# Fitting a helical minibinder against a cupin's loops

A histidine, following a glycine and a tryptophan in a loop, was the most distinctive residue of this site on a cupin domain-containing protein from Pseudomonadota. The binder had 83 residues. All structures and binding effects here were calculated and would need confirming at the bench.

Target: MAIPAWLWLPATANAAPETPGVRVQTLLKSTTSWDKTGYTAYPSGTPELAVLRITIAPNTTLGWHTHPIPNAAYVETGELTVERADSGASKTYVAGQVLPELVDIAHRGITGDKGADLIVFYASTPGKPLAVPATVPSAPASLKAASE

Starting binder: GHIERARRLIERVVRKLAEGKLTREAIEELLEFLVEHISEDEVDEVQILMALFGGEDPETAEFLRRLFDEFKRRKMEKRARRR

A model of the two together, with the target as the first chain:
């Protein structure tokens, strides 16, 4: 039995609406940070939602820091490489992606020649810092080898 | 704006710390600026700036942690006096 070719043609030229203007796309759904470390819990107490726009200049290496609370960063423009201090693991995110960040683990961000504009959501509670500077020894040799 | 001014002042203080030239007066000047000009809504922006300026130097990271704690303490104290 032959099925006519027009039966499976896309309806793009038809432009027929089905449901009024709603599209859904998952940008992030994860129980782990970008390096596969499991999240443990949201902070207890009253939720305090914080959303920051963070603009990072081109070719910038940010300081080592930790977050005591879950957070996720949407890369609006540019490119961000995140690096974990103790392992040297890293991952690069580009515009349109969302990174699930590390909690209570020292890490930093590094930008390329376009810099980065981020929108960061923090699932915090009153009294918790959003970030804390971290004391970290010199970068491990394994990280340097991996970046080459 | 005052966040950009805060960024420049923090950067200057961190540079002086690294050079062994940081004075108590410079620290007080930065803290007074932050308390007087950074609104309650902008405290998190300053916190992020200080966390991101930490670099690889443990002394700088500890200094910035203590600096932010003192800024928060003074901000809270000023708020309590106005009640």
């Amino acid at each position: 039995m032959a099925i006519p070719a027009w039966l499976w043609l896309p309806a793009t030229a038809n432009a027929a609406p089905e449901t009024p203007g709603v599209r859904v796309q998952t940008l992030l759904k994860s129980t782990t940070s970008w390096d596969k470390t499991g999240y443990t819990a949201y902070p207890s107490g009253t939720p305090e939602l914080a959303v920051l726009r963070i603009t990072i200049a081109p070719n910038t290496t940010l300081g080592w820091h930790t977050h005591p609370i879950p957070n996720a960063a949407y890369v609006e423009t540019g490119e961000l490489t995140v690096e974990r201090a103790d392992s040297g693991a890293s991952k690069t995110y580009v515009a349109g992606q969302v990174l699930p960040e590390l909690v209570d683990i020292a890490h930093r961000g590094i930008t390329g020649d376009k810099g980065a504009d981020l929108i960061v959501f923090y699932a915090s509670t009153p009294g918790k810092p959003l970030a804390v500077p971290a004391t970290v020894p010199s970068a491990p040799a394994s990280l340097k080898a991996a970046s080459e | 704006g005052h966040i950009e001014r805060a960024r420049r002042l923090i950067e200057r203080v961190v540079r002086k710390l690294a050079e062994g030239k940081l004075t108590r007066e410079a620290i007080e000047e930065l803290l007074e600026f932050l308390v007087e000009h950074i609104s309650e809504d902008e405290v998190d922006e300053v916190q992020i700036l200080m966390a991101l300026f930490g670099g690889e130097d443990p002394e700088t990271a500890e200094f910035l942690r203590r600096l932010f704690d003192e800024f928060k303490r003074r901000k809270m104290e000023k708020r309590a006096r106005r009640r």

The binder's helix 3 lay against target L62–H65 and P129–P133, the next loop reached target R108, and helix 4 met target T135. Mutations below are always in the binder, and each candidate was made from and compared with the current lead, initially the starting design.

## Helix 3 and the adjoining helix 4

The first candidate combined Q47E, L52I and L67I. Q47 had rested on target P129 and hydrogen-bonded to the L130 backbone. Binder L52 had contacted target L62 and H65, with a backbone hydrogen bond to G63, while L67 had no steady partner. The set was predicted to weaken binding. Its placement was uncertain, and no single mutation could be blamed.

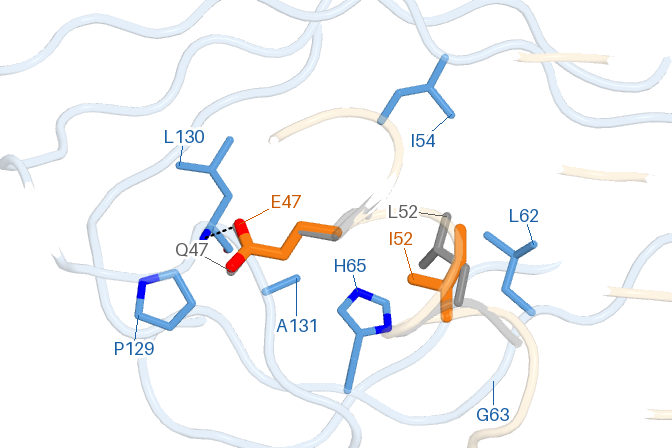
L52I and Q47E near target L62, H65, P129 and L130, with old side chains gray, new ones orange and target residues blue. The close-ups each come from a single predicted structure, whose polar contacts are dashed; the text goes by what most predictions agree on, which may be fewer bonds.

Next came A51R, G54Q and E56I. A51 had sat against target A131, V132 and P133, G54 had grazed target G63, and E56 had formed a salt bridge with target R108. These were computed to be unfavorable, with no reliable docking. Larger side chains replacing alanine and glycine may have crowded the interface.

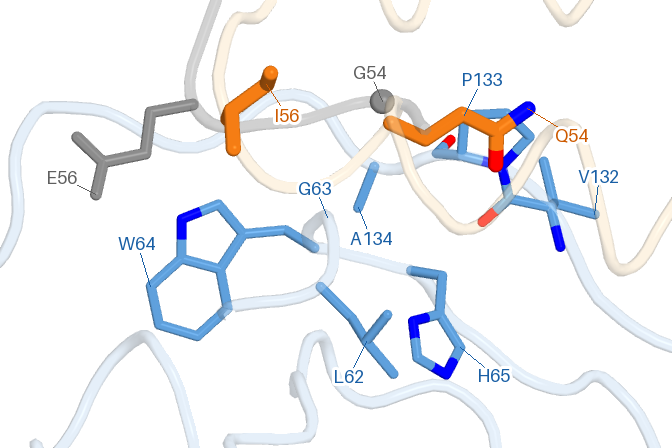
E56I and G54Q, overlaid on the earlier pose, near target L62–H65 and V132–A134.

A61K replaced a helix 4 alanine that lay against target T135. The prediction was weaker binding. The complex could not be modelled confidently, but a long, charged lysine plausibly needed more room than this position offered.

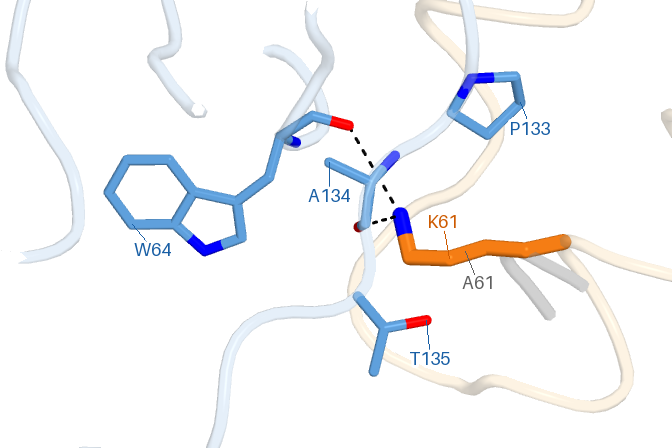
A61K beside target W64, P133, A134 and T135.

A51H put a ring where a methyl group had met target A131–P133. It was computed to be unfavorable and left the binder's position in doubt. This lone change suggested a space too shallow for histidine.

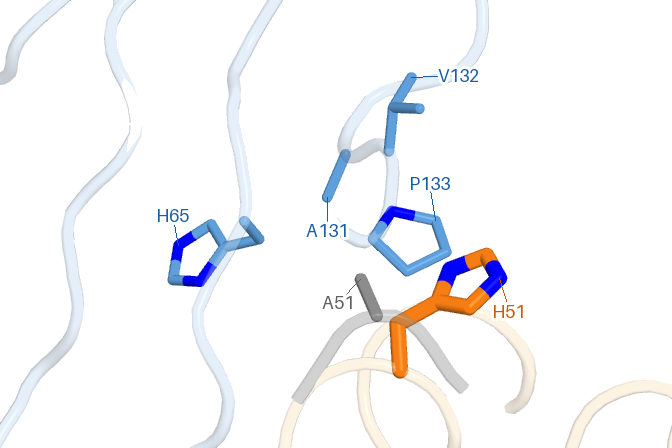
A51H beside target H65 and A131–P133.

L64F changed a helix 4 leucine that only brushed target P133. Predicted binding stayed about the same. Phenylalanine made equally light contact, so its extra surface apparently went unused.

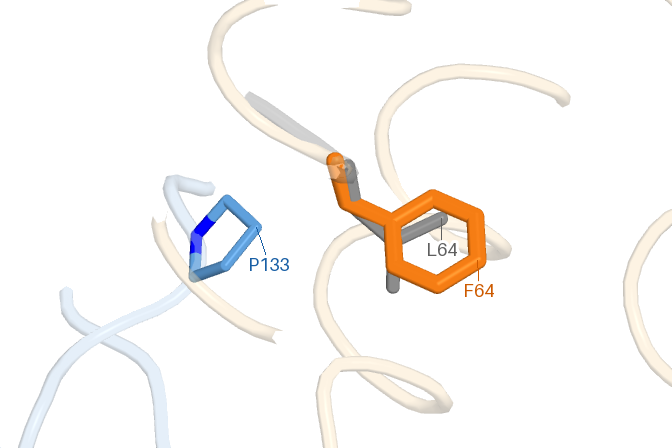
L64F beside target P133.

D44L, Q47M and L52Y changed helix 3 residues that had met target L130, P129–L130 and L62/G63/H65, respectively. Together they were predicted to weaken binding. No dependable arrangement emerged to show why added hydrophobicity did not help.

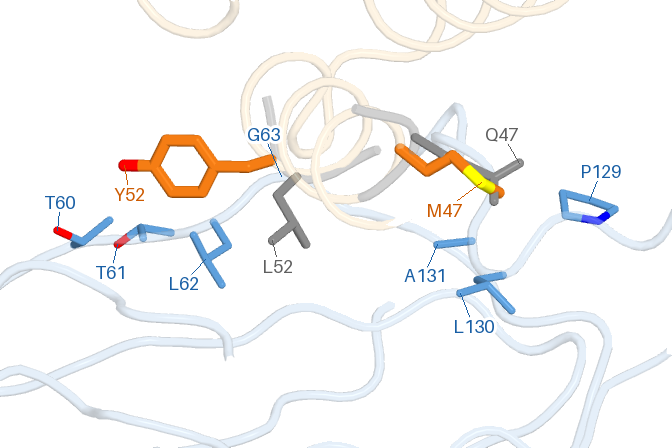
L52Y and Q47M, overlaid on the earlier pose, near target T60–G63 and P129–A131.

Another candidate carried L52K, A61Q and E62Q. The leucine had lain on target L62 and H65, A61 had contacted target T135, and E62 had skimmed that threonine. The computed effect was unfavorable, with docking unresolved. A charge on a largely nonpolar patch could have been costly, as could the longer side chain at 61.

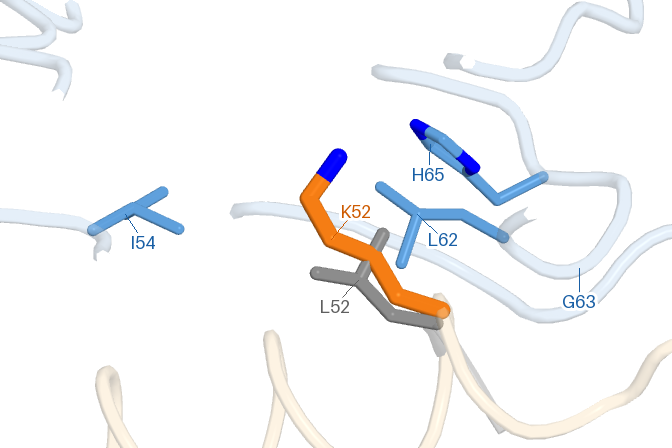
L52K among target I54, L62, G63 and H65.

## The connecting loop and its flanks

E56Q, P58D and L64E altered the salt bridge to target R108, a contact with target T135 and a light touch on target P133. They were computed to be roughly neutral. Q56 hydrogen-bonded to R108 and met target T61, D58 kept T135 while bonding to the target's V136 backbone, and E64 settled against P133. These gains may simply have offset the lost charge pair.

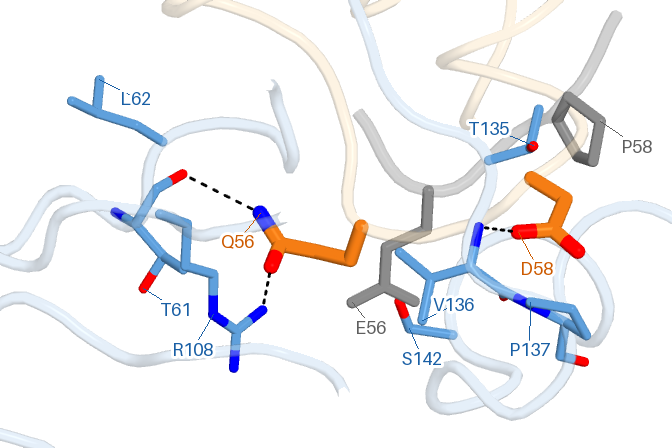
E56Q and P58D near target T61, R108, T135 and V136.

G55S, E56L and P58L covered the same region, where G55 had grazed target G63 and W64, E56 had paired with R108 and P58 had met T135. Little changed in predicted binding. L58 retained T135, but neither S55 nor L56 held a steady contact, implying that the salt bridge was dispensable.

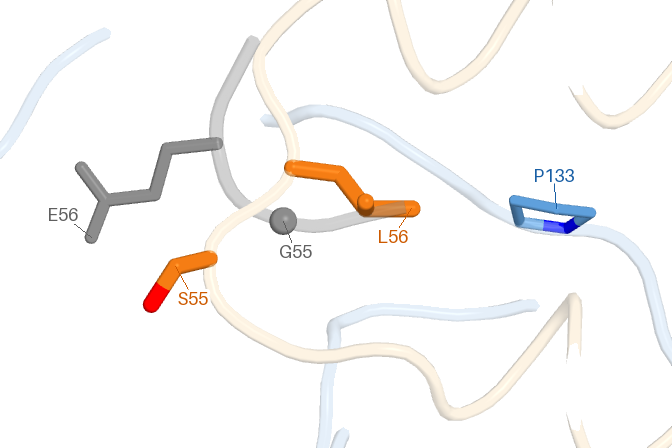
E56L and G55S, with the old binder overlaid on the new pose and target P133 drawn.

## The surfaces facing target H65, L130 and P133

L52F enlarged the helix 3 residue lying on target L62 and H65. It was predicted to strengthen binding and became the current lead. F52 kept those contacts and the backbone bond to target G63, and also reached target I54, although binder I48 lost touch with target L52. The broad ring probably covered this hydrophobic patch more fully than leucine.

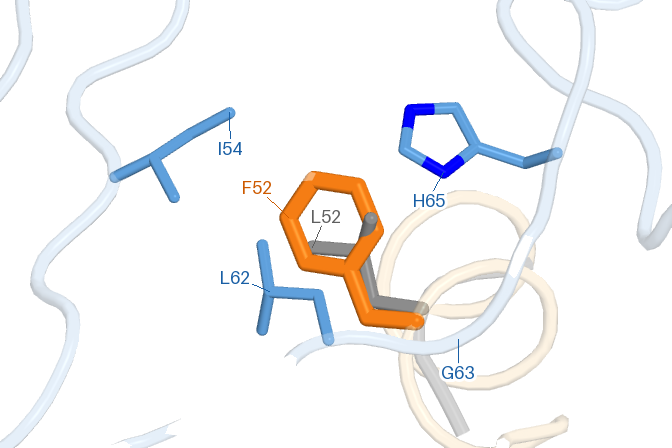
L52F among target I54, L62, G63 and H65.

D44G removed a helix 3 side chain that leaned on target L130. Its computed effect was negligible, so it was not kept. G44 only skimmed L130, while binder E45 and I48 picked up target L52 and Y122, respectively, perhaps compensating.

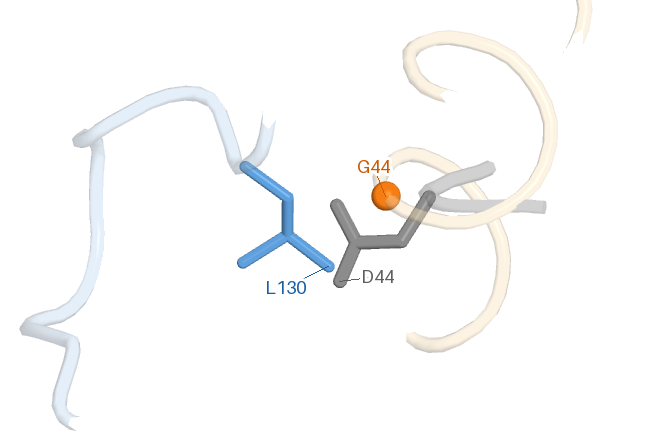
D44G beside target L130.

A51F, A61L and L64V all surrounded target P133: A51 lay along A131–P133, A61 now rested on P133, and L64 brushed it. This set was computed to be strongly unfavorable. No trustworthy complex resulted, but crowding at the two alanines would fit the earlier single mutations there.

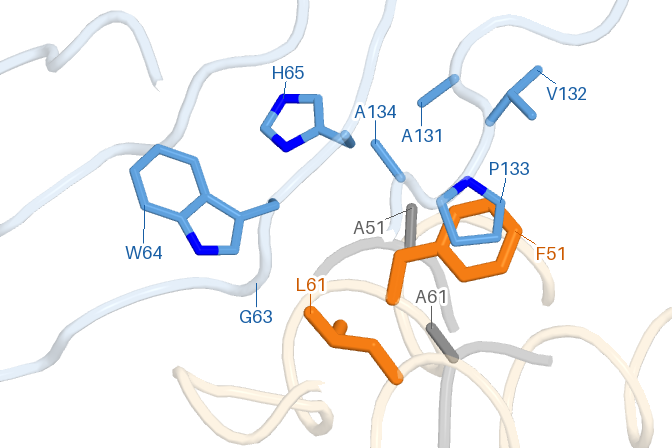
A51F and A61L near target G63–H65 and A131–A134.

## Helix 4 between the target's loops

E59D, T60A and A61N changed consecutive residues, of which only A61 had a steady partner, target P133. The combination was predicted to strengthen binding and was carried forward. D59 and A60 stayed clear of the target, while N61 lightly touched target G63, W64, P133 and A134.

Elsewhere, binder L64 closed onto P133 and F68 gained target P129 and V132, while Q47 lost its hold on P129 and L130, and P58 left T135. A reseating of helix 4 may explain the gain, though no one mutation could claim it.

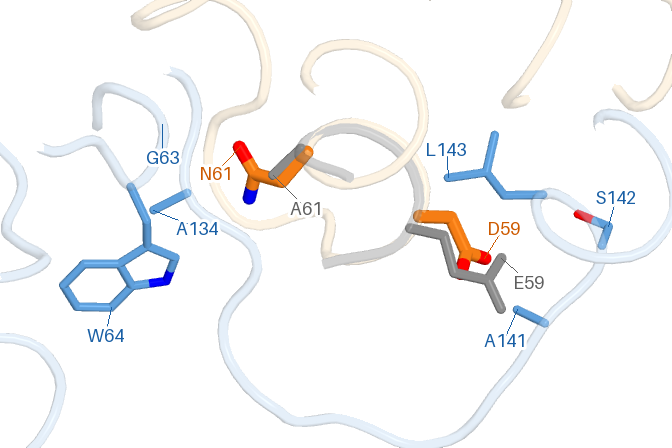
A61N and E59D near target G63, W64 and A134, with the old binder overlaid on the new pose.

The following candidate held L17G, N61H and F68L. L17, in helix 1, had no steady target contact, N61 lightly touched both target loops, and F68 covered target P129, V132 and P133. Predicted binding weakened sharply.

H61 pressed on target G63 and W64 and hydrogen-bonded to the W64 and A134 backbones, and Q47 regained its contacts. L68, however, merely grazed target A131 and P133. Losing the ring, or destabilizing helix 1 with glycine, may have outweighed the added bonds.

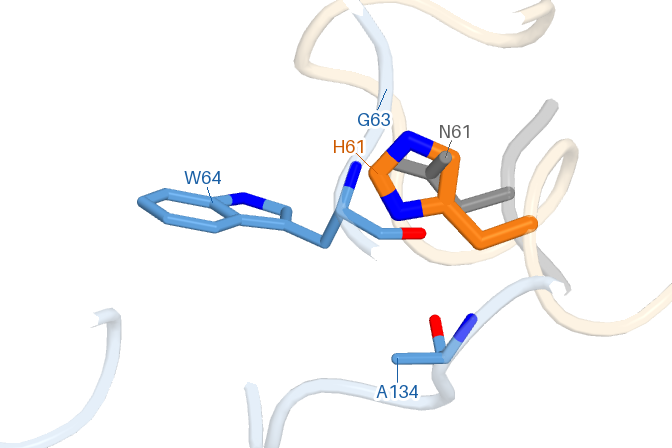
N61H beside target G63, W64 and A134.

F52Y added a hydroxyl to the ring on target I54, L62 and H65. It was computed to make little difference, and F52 stayed. Tyrosine preserved those contacts and the G63 bond, though binder A51 lost target V132. The ring seemed to be what counted, so tyrosine alone was unlikely to explain the earlier D44L/Q47M/L52Y result.

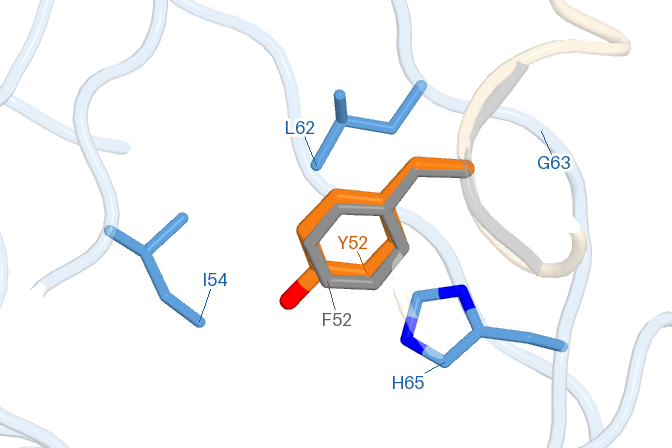
F52Y among target I54, L62, G63 and H65.

N61F replaced the asparagine that skimmed target G63, W64, P133 and A134. A large loss of binding was predicted, and the binder could no longer be placed with confidence. As with lysine, the likely problem was bulk between the two target loops.

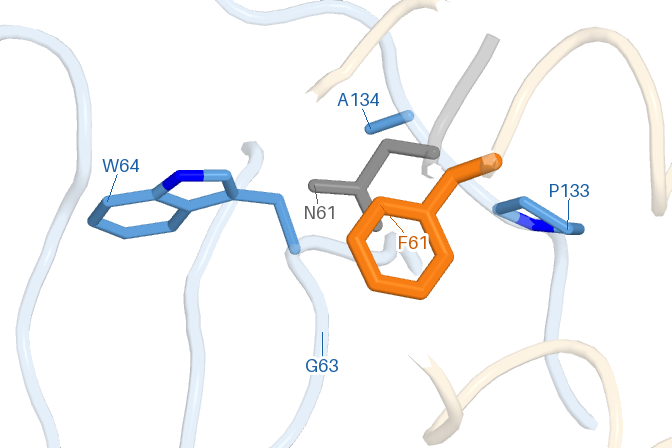
N61F beside target G63, W64, P133 and A134.

## Helix 3 and the loop beyond it

G55Y changed a loop glycine lightly touching target T61, L62 and G63. It was computed to be highly unfavorable. Y55 reached target L143 and the binder shifted, pulling F68 off target P129, V132 and P133. New contacts from binder Q47, P58 and N61 apparently could not make up for that. Since serine had been tolerated within a combination, size seemed the likelier problem than loss of glycine itself.

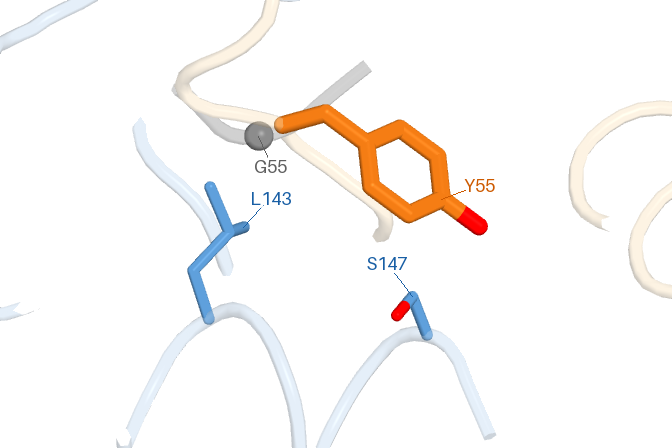
G55Y with target L143 and S147, the old binder overlaid on the new pose.

F53G removed a helix 3 ring with no steady target contact. The mutation was predicted to strengthen binding and joined the current lead. G53 only grazed target G63, too little to explain the result, though glycine might have eased the turn out of the helix.

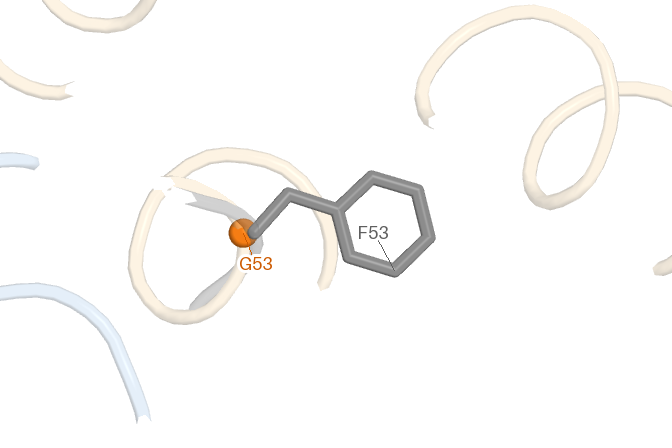
F53G, with no target residue near enough to be drawn.

R7A, D44G and Q47E came together. R7, in helix 1, lacked steady target contact, D44 leaned on target L130 near the like-charged target E48, and Q47 now just brushed target P129 and A131. The set was computed to be favorable and was kept.

A7 stayed away from the target, and G44 skimmed target L52 and L130. E47 rested on P129 and restored the L130 backbone bond, while binder F68 gained A131. Reduced repulsion and the recovered bond may both have helped, but D44G alone had been neutral in an earlier lead, and Q47E had appeared in an unfavorable set.

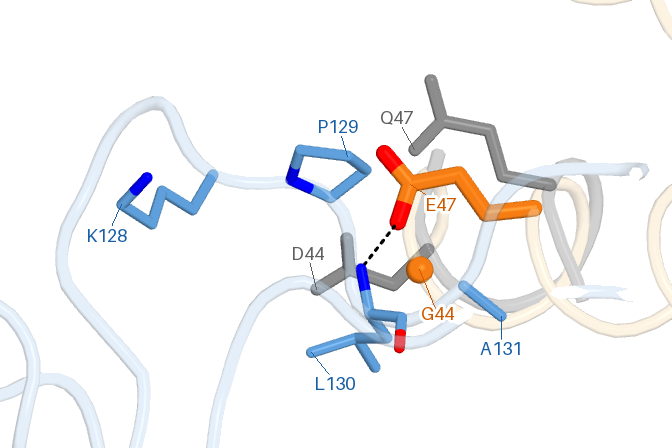
Q47E and D44G near target K128, P129, L130 and A131.

## What the site favored

The best design carried R7A, D44G, Q47E, L52F, F53G, E59D, T60A and A61N. It was predicted to bind far more strongly than the start, with a confidently modelled interface.

Final binder: GHIERAARLIERVVRKLAEGKLTREAIEELLEFLVEHISEDEVGEVEILMAFGGGEDPDANEFLRRLFDEFKRRKMEKRARRR

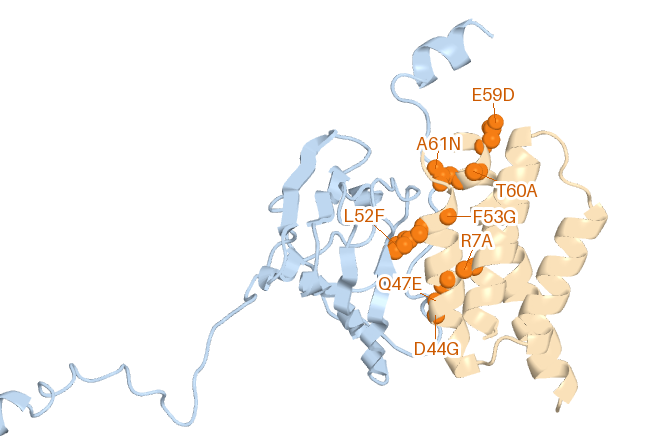
The final complex, with the target pale blue, the binder pale orange and side chains differing from the start as orange spheres.

The predictions favored an aromatic ring at binder position 52, phenylalanine or tyrosine, covering target I54, L62 and H65 with its backbone bonded to G63. They also pointed to F68 across target P129 and A131–P133, although it was never mutated alone. Binder E47 met P129 and the L130 backbone, L64 and R65 added packing on P133, and E56 and E62 touched target T61 and T135.

Between the rings, the predictions favored small residues: alanine at 51 and alanine or asparagine at 61, along with glycine at 53. They argued against bulk at 51, 55 and 61. The R108 salt bridge appeared optional, and extra hydrogen bonds did not rescue candidates in which position 68 lost its close packing.